Q: The target is a copper chaperone from the Bacteroidota/Chlorobiota group: MRIALITAVAALLSLASGAQETAKQQPTLVTTTFTVYGNCGTCKKNIERPFKEMRGVEKATWDKKTKQFTITYDPSVLTERRIKEIIAEQGYDTDDVKASDEAYGKLPKCCRYRDGNSHDEH

The starting nanobody, numbered sequentially along its chain, is: QVQLQESGGGLVQPGGSLRLSCAASGRTGSRNTMSWFRQAPGKEREFVATASSSSDIIFYADSVQGRFTVSRDNAKNTVYLQMNSLKPEDTAVYYCAIRVFEDGVPSQQYWGQGTQVTVSS

Backbone model:
């Protein structure tokens, strides 16, 4: 193929240089959903707060009615286990990581989700 | 892949009882959590109850606490929901879900097709 457009060659070189430098730095994000056992709107704020502006987290939301926590994150920066540990440090149980009694005990009365289960303590 | 099959739904009078079952098959692993959700027409799906395979995580929604009991048979990978003192507001499609845990990978949740529970005079 014979190229007859000499002035177009400079523009093509500029585009090729730009594309060459950006292709290897894009993170692969994952989205996962798991249950967090809060009960109210204050719980929503507390559960979501550690992930606001956290490096490697694009979005984190908790739904009070379904109790589902959805997070989009960079798995090279965070693991699902570490995310659950951060939530447990706020006093909230997840499917497989429980908050300490100390962290839970600091929650306001309206957020005392374990008290609804206390009558069946077996 | 994990497949879930709910059963035990039906029509019941207020104050009555039903027992739901959900059997999981496929790659359920040794660590998982099985949960019940429900969805009434025109409403968002809501959490009902959960039980982990280790039974150290058992929770109920406030609206069902004291009336519903979740239990498991781990040998059969089956979760049950005993529903007592049923009210018209318990009318919904009840969904089973399972979340399977493997070290080093994000966990994934699977859903059943649902079973209808209708509580009416």
């Amino acid at each position: 193929m014979r190229i007859a457009l000499i002035t177009a060659v400079a523009a093509l070189l500029s585009l090729a240089s730009g594309a060459q430098e950006t292709a290897k730095q894009q993170p692969t994000l994952v989205t996962t959903t798991f249950t967090v056992y809060g009960n109210c709107g204050t719980c929503k704020k507390n559960i979501e707060r550690p992930f606001k502006e956290m490096r490697g987290v694009e979005k984190a939301t908790w739904d009070k009615k379904t109790k589902q926590f959805t997070i989009t994150y960079d798995p090279s920066v965070l693991t699902e286990r570490r995310i659950k540990e951060i939530i447990a440090e706020q006093g909230y149980d997840t499917d497989d990581v429980k908050a300490s009694d100390e962290a839970y005990g600091k929650l306001p009365k309206c957020c005392r989700y374990r008290d609804g289960n206390s009558h069946d303590e077996h | 892949q994990v497949q879930l099959q709910e059963s035990g739904g039906g029509l019941v009078q207020p104050g009555g009882s039903l027992r739901l079952s959900c059997a999981a098959s496929g790659r359920t692993g040794s660590r998982n959590t099985m949960s019940w959700f429900r969805q009434a027409p025109g409403k968002e799906r809501e959490f009902v109850a959960t039980a982990s395979s280790s039974s150290d995580i058992i929770f109920y929604a406030d609206s069902v606490q004291g009336r519903f009991t979740v239990s498991r048979d781990n040998a059969k990978n089956t979760v049950y929901l005993q529903m007592n003192s049923l009210k018209p507001e318990d009318t919904a499609v009840y969904y089973c879900a399972i979340r399977v845990f493997e070290d080093g990978v994000p966990s994934q949740q699977y859903w059943g097709q649902g079973t209808q529970v209708t509580v009416s005079s």

A: All structures and binding changes here are computed predictions, not measurements.

Q: Is the Phe59Tyr + Pro106Val mutant a stronger binder than the starting design?

A: Yes, it is predicted to be stronger. In CDR2, Tyr59 keeps the ring's contacts with target Tyr37, Asp93 and Tyr113, reaches Arg114 and adds a hydrogen bond to Asp93. In CDR3, Val106 only grazes target Glu80, as proline does. The new hydroxyl plausibly helps, though the substitutions are not separated. Both carry forward.

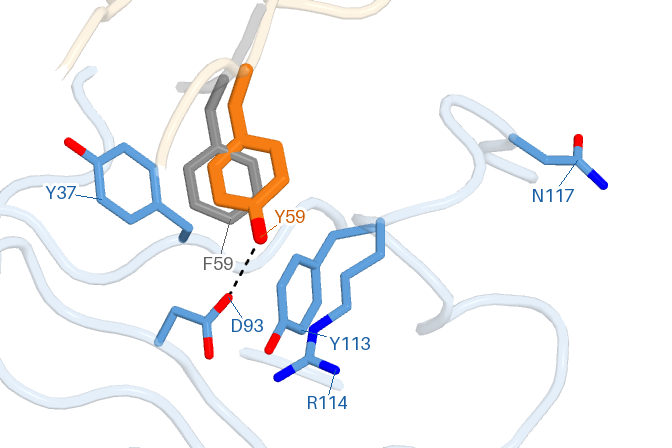
Phe59Tyr, with the old side chain gray, the new one orange, and target Tyr37, Asp93, Tyr113, Arg114 and Asn117 blue. These views use one predicted model apiece and draw its polar contacts as dashes; the text counts only contacts that most of the models share.

Q: Does Phe101His + Val106Pro + Ser107Thr make this binder stickier?

A: Yes, it is modelled as stickier. In CDR3, His101 keeps phenylalanine's contacts with target Asp95 and Asp96, whose charges may suit a polar ring. Pro106 returns, and Thr107 adds hydrogen bonds to target Lys84 and, through backbone, Glu80. No substitution earns sole credit, and all three stay.

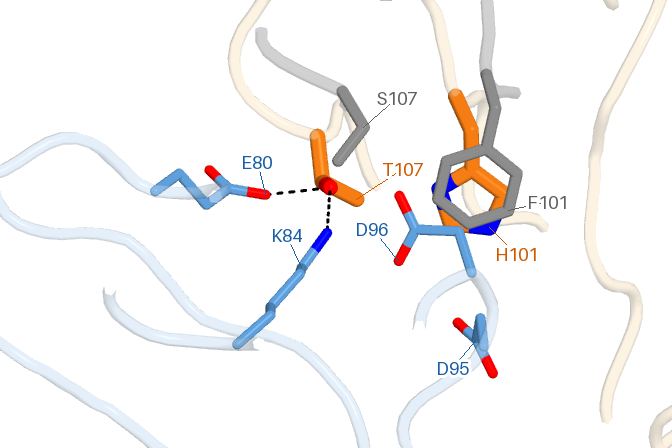
Ser107Thr and Phe101His with target Glu80, Lys84, Asp95 and Asp96.

Q: How would Thr50Asp change the interaction?

A: It is predicted to strengthen it. In CDR2, threonine touches and hydrogen-bonds to target Tyr37; aspartate does so with both Tyr37 and Thr35. Binder Arg31 also regains a salt bridge to target Asp96, and binder Thr33 bonds to target Asp95's backbone. These gains apparently outweigh Asp50's nearness to negative Asp95 and the loss of the Lys84 bond. This becomes the best design so far.

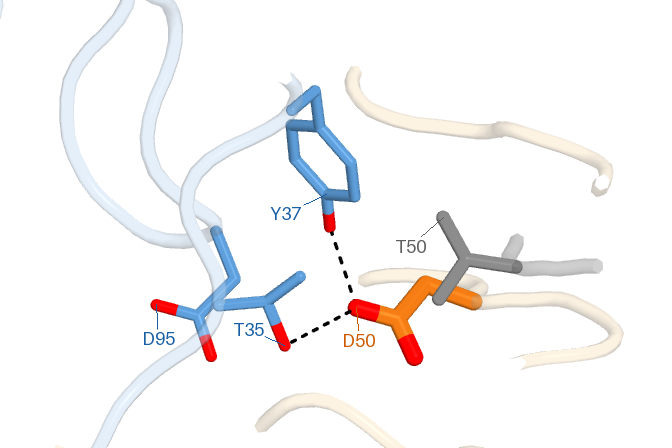
Thr50Asp with target Thr35, Tyr37 and Asp95.

Q: Does Pro106Leu improve binding, or is it a liability?

A: It's a large predicted liability. In the best design so far, Pro106 rests against target Val30. Leucine loses that contact and merely brushes target Tyr73 and Glu80. Proline's rigidity may help shape CDR3.

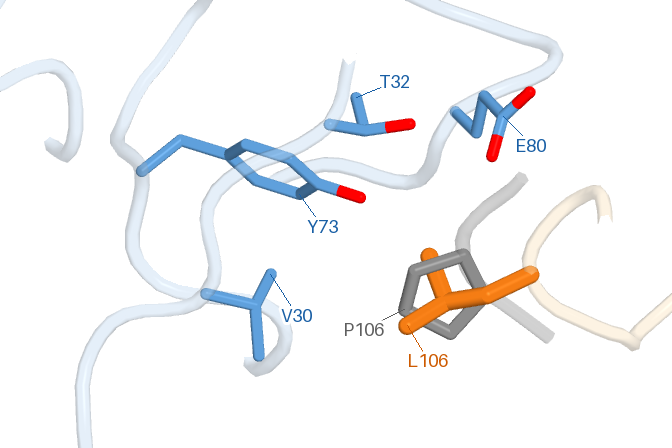
Pro106Leu with target Val30, Thr32, Tyr73 and Glu80.

Q: Is the Ile58Pro mutant a weaker or stronger partner?

A: Weaker, the prediction suggests. Ile58 only skims target Asn117, and proline makes no lasting contact. Binder Asp50 also loses target Thr35, suggesting an indirect effect through CDR2.

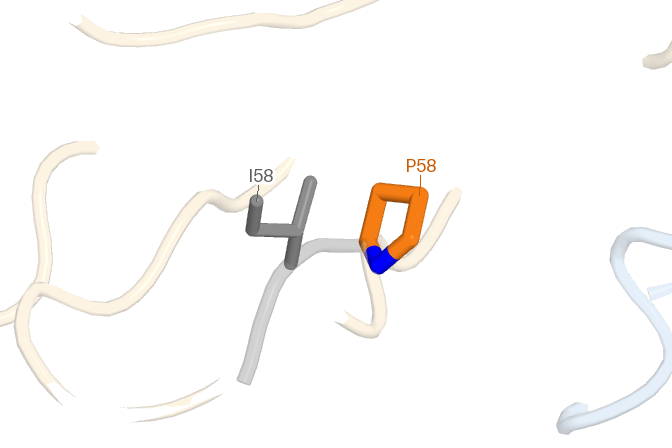
Ile58Pro, with no target residue near enough to draw.

Q: Is the Thr107Arg mutant a stronger binder than the best design so far?

A: No, it is predicted to be far weaker. Thr107 hydrogen-bonds to target Thr32 and Glu80, while the mutant cannot be placed reliably. Arginine's charge would complement Glu80, but its length may not fit.

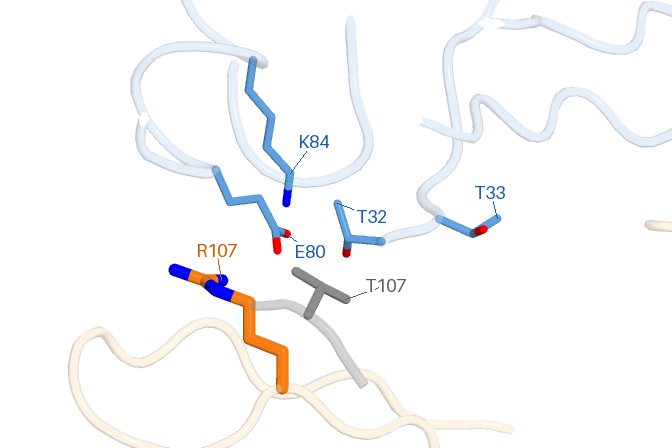
Thr107Arg with target Thr32, Thr33, Glu80 and Lys84.

Q: Does Ser52Ala + Tyr59Leu make the binder stickier?

A: No, much less sticky in the model. The binder docks differently, with Leu59 against target Met54 and Val77 instead of tyrosine's patch around Tyr37. Ala52 loses serine's faint contact with target Asp95. Removing the ring may matter more, but the substitutions are confounded.

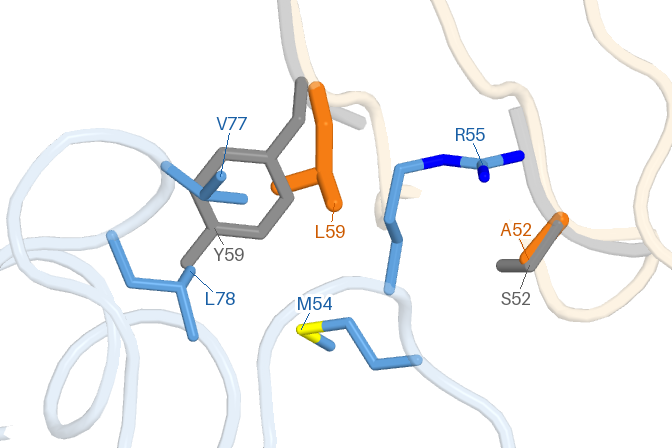
Tyr59Leu and Ser52Ala, the old binder overlaid on the new pose, with target Met54, Arg55, Val77 and Leu78.

Q: How would Thr33Ile + His101Lys change the interaction?

A: It is expected to weaken it greatly. Binder Thr33, in CDR1, bonds to target Asp95's backbone, and His101 lies against target Asp96. Isoleucine lacks the hydroxyl and lysine the ring, but no dependable structure shows which matters.

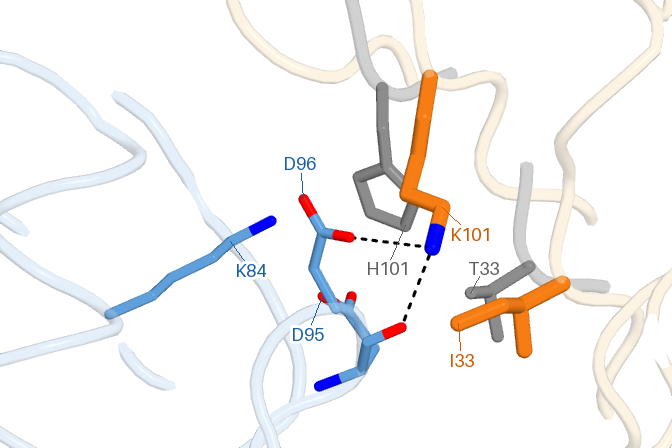
His101Lys and Thr33Ile with target Lys84, Asp95 and Asp96.

Q: Does Ile58His help binding or hurt it?

A: It hurts predicted binding. Like proline, histidine loses the light touch on target Asn117, and binder Asp50 again leaves target Thr35. Isoleucine may support CDR2's shape.

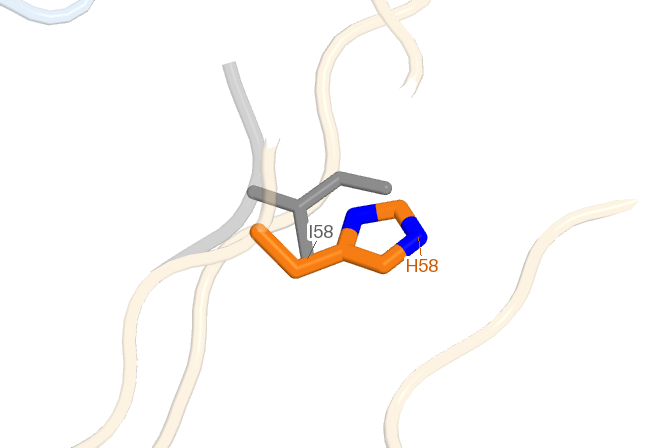
Ile58His, with no target residue within drawing range.

Q: Is Arg31Ile + Ile58Val + Pro106Lys a weaker or stronger partner?

A: Far weaker, as computed. Ile31 cannot keep arginine's salt bridge to target Asp96, Val58 has no stable contact, and Lys106 leaves target Val30. Binder Asn32 gains a hydrogen bond to Asp96, but binder Thr33 and Asp50 lose bonds. The blame cannot be divided.

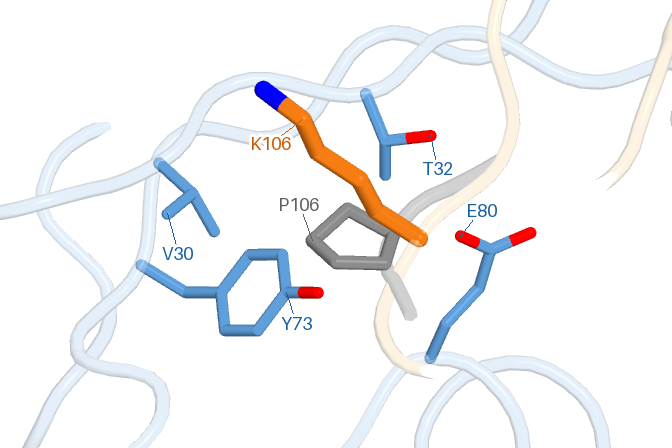
Pro106Lys with target Val30, Thr32, Tyr73 and Glu80.

Q: Does Gln109Met bind more strongly than the best design so far?

A: No, predicted binding is much weaker. Gln109, in CDR3, hydrogen-bonds to target Gln68, which methionine hardly reaches. Their sizes are similar, so the polar amide probably matters.

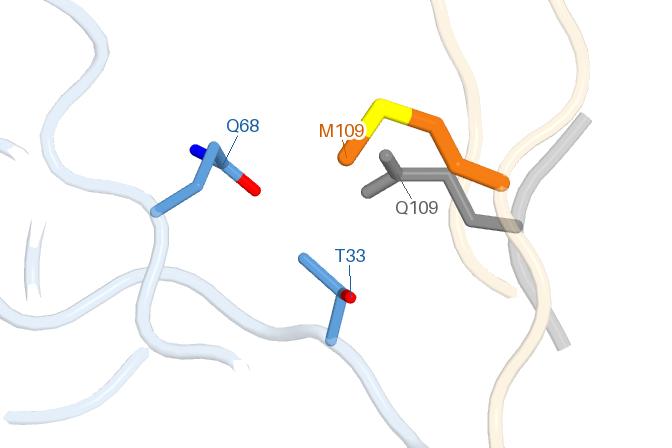
Gln109Met with target Thr33 and Gln68.

Q: Does Tyr59Asp make the binder stickier?

A: No, it is modelled as far less sticky, with no trustworthy placement. Tyrosine spans target Tyr37, Asp93, Tyr113 and Asn117. Aspartate is probably too small for that patch and may repel Asp93.

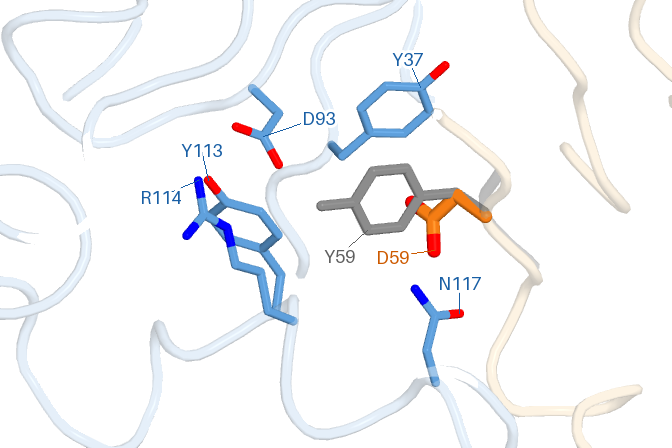
Tyr59Asp, overlaid on the earlier pose, with target Tyr37, Asp93 and Tyr113.

Q: How would His101Arg + Pro106Val change the interaction?

A: It is predicted to weaken it sharply. The rings resting on target Asp96 and Val30 are both replaced, and the resulting arrangement is too uncertain to reveal a cause.

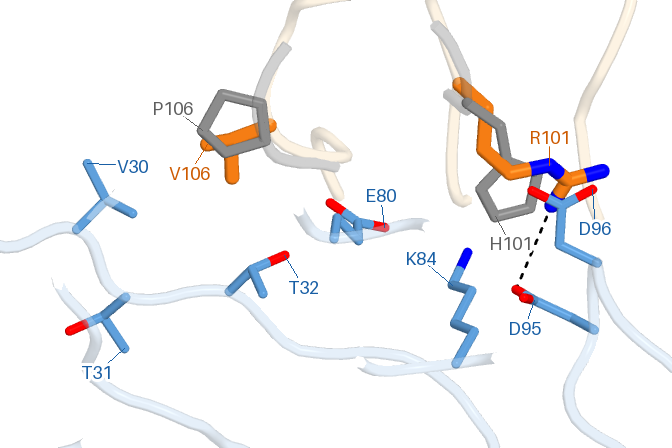
His101Arg and Pro106Val with target Val30, Glu80, Asp95 and Asp96.

Q: Is Arg31Asn an improvement or a liability?

A: A major liability in the prediction. Short, neutral asparagine reduces CDR1's salt bridge with target Asp96 to a glancing contact. Binder Gln109 also loses its bond to target Gln68.

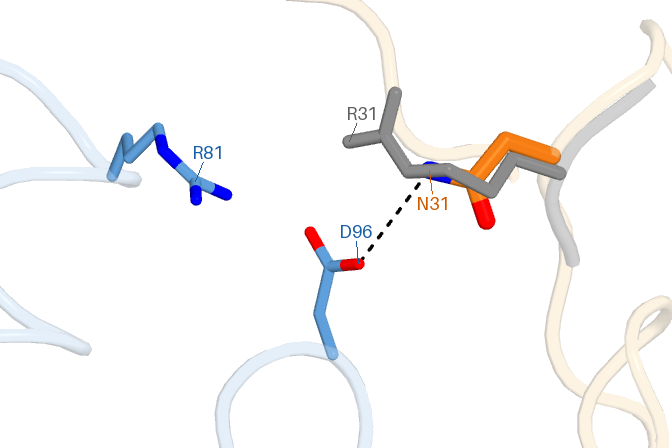
Arg31Asn with target Arg81 and Asp96.

Q: Is the Arg31Lys mutant a weaker or stronger partner?

A: Much weaker, it appears from the model. Lysine keeps the charge but not the bridge to target Asp96, suggesting that arginine's reach and forked tip matter too.

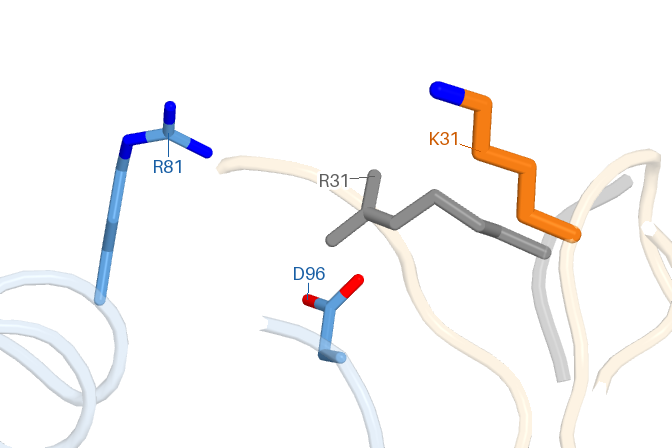
Arg31Lys with target Arg81 and Asp96.

Q: Is Pro106Val alone a stronger binder than the best design so far?

A: No, it is predicted to be far weaker, despite featuring in an earlier gain. Valine still touches target Val30, so that contact doesn't explain the drop. Proline's backbone constraint may matter, and binder Glu44 now nears like-charged target Asp63.

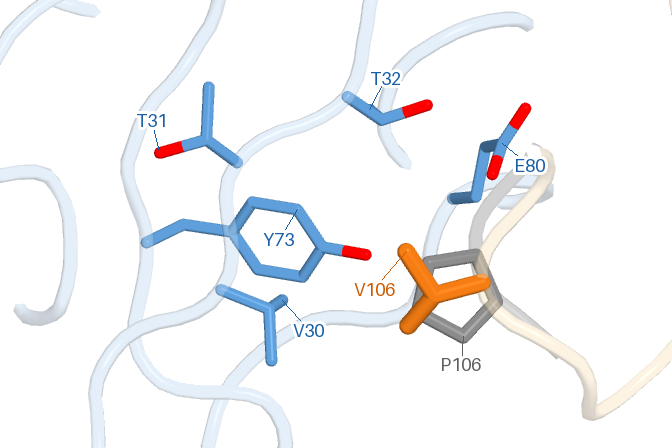
Pro106Val with target Val30, Thr32, Tyr73 and Glu80.

Q: Does Thr33Lys + Tyr59Phe make the binder stickier?

A: No, far less sticky by prediction. Both positions lose hydroxyls, presumably costing their hydrogen bonds to target Asp95 and Asp93. Without a reliable pose or separate mutants, neither can be singled out.

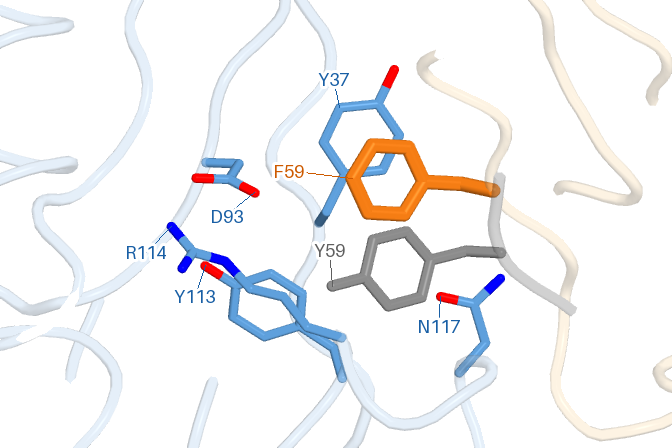
Tyr59Phe with target Tyr37, Asp93 and Tyr113.

Q: How would Thr33Glu + Pro106Ile + Thr107Trp change the interaction?

A: It is expected to weaken it severely, and no convincing pose emerges. Glu33 might repel target Asp95, Ile106 removes the proline beside target Val30, and Trp107 might crowd threonine's partners, target Thr32 and Glu80.

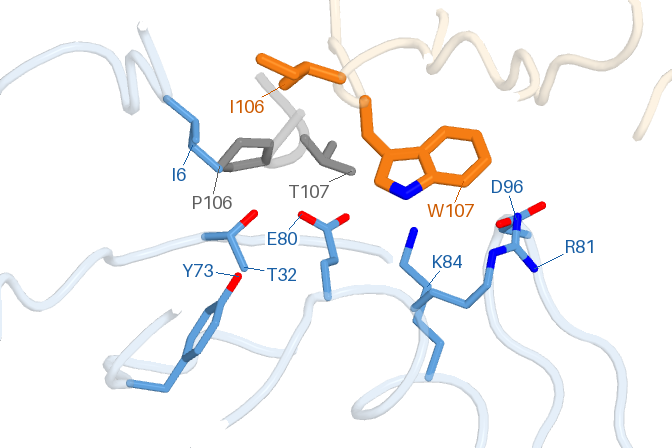
Thr107Trp and Pro106Ile with target Thr32, Tyr73, Glu80 and Lys84.

Q: Which design is best overall?

A: The one carrying Thr50Asp + Phe59Tyr + Phe101His + Ser107Thr, predicted to bind far better than the start: QVQLQESGGGLVQPGGSLRLSCAASGRTGSRNTMSWFRQAPGKEREFVADASSSSDIIYYADSVQGRFTVSRDNAKNTVYLQMNSLKPEDTAVYYCAIRVHEDGVPTQQYWGQGTQVTVSS

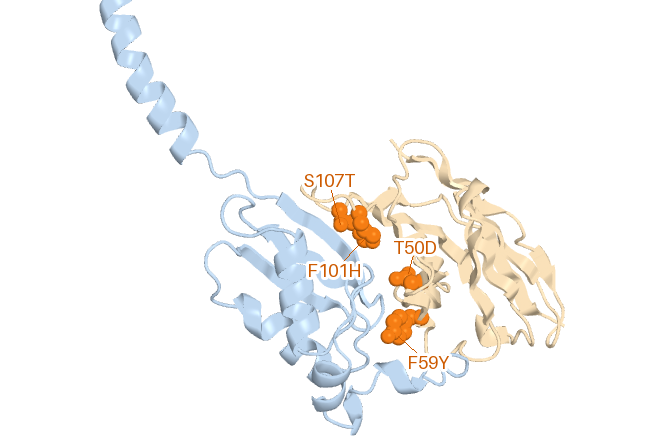
The final complex, target pale blue and binder pale orange, with side chains changed from the start as orange spheres.

Q: What does this target want from a binder?

A: The predictions favor well-fitted polar partners for the target's acidic loop: Tyr59's ring and hydroxyl at Asp93, small Thr33 and positive Arg99 at Asp95, and Arg31 and His101 at Asp96. They also favor Asp50 accepting hydrogen bonds from target Thr35 and Tyr37, with aromatic framework residues Phe37 and Phe47 resting around target Thr66. In CDR3, they prefer rigid Pro106 at target Val30, compact Thr107 at Glu80 and Gln109's amide at Gln68.

They disfavor removing the binder's ring at 59, adding bulk at 107, or replacing Arg31, Ile58 or Pro106. Complementary charge alone appears insufficient without the shape to match.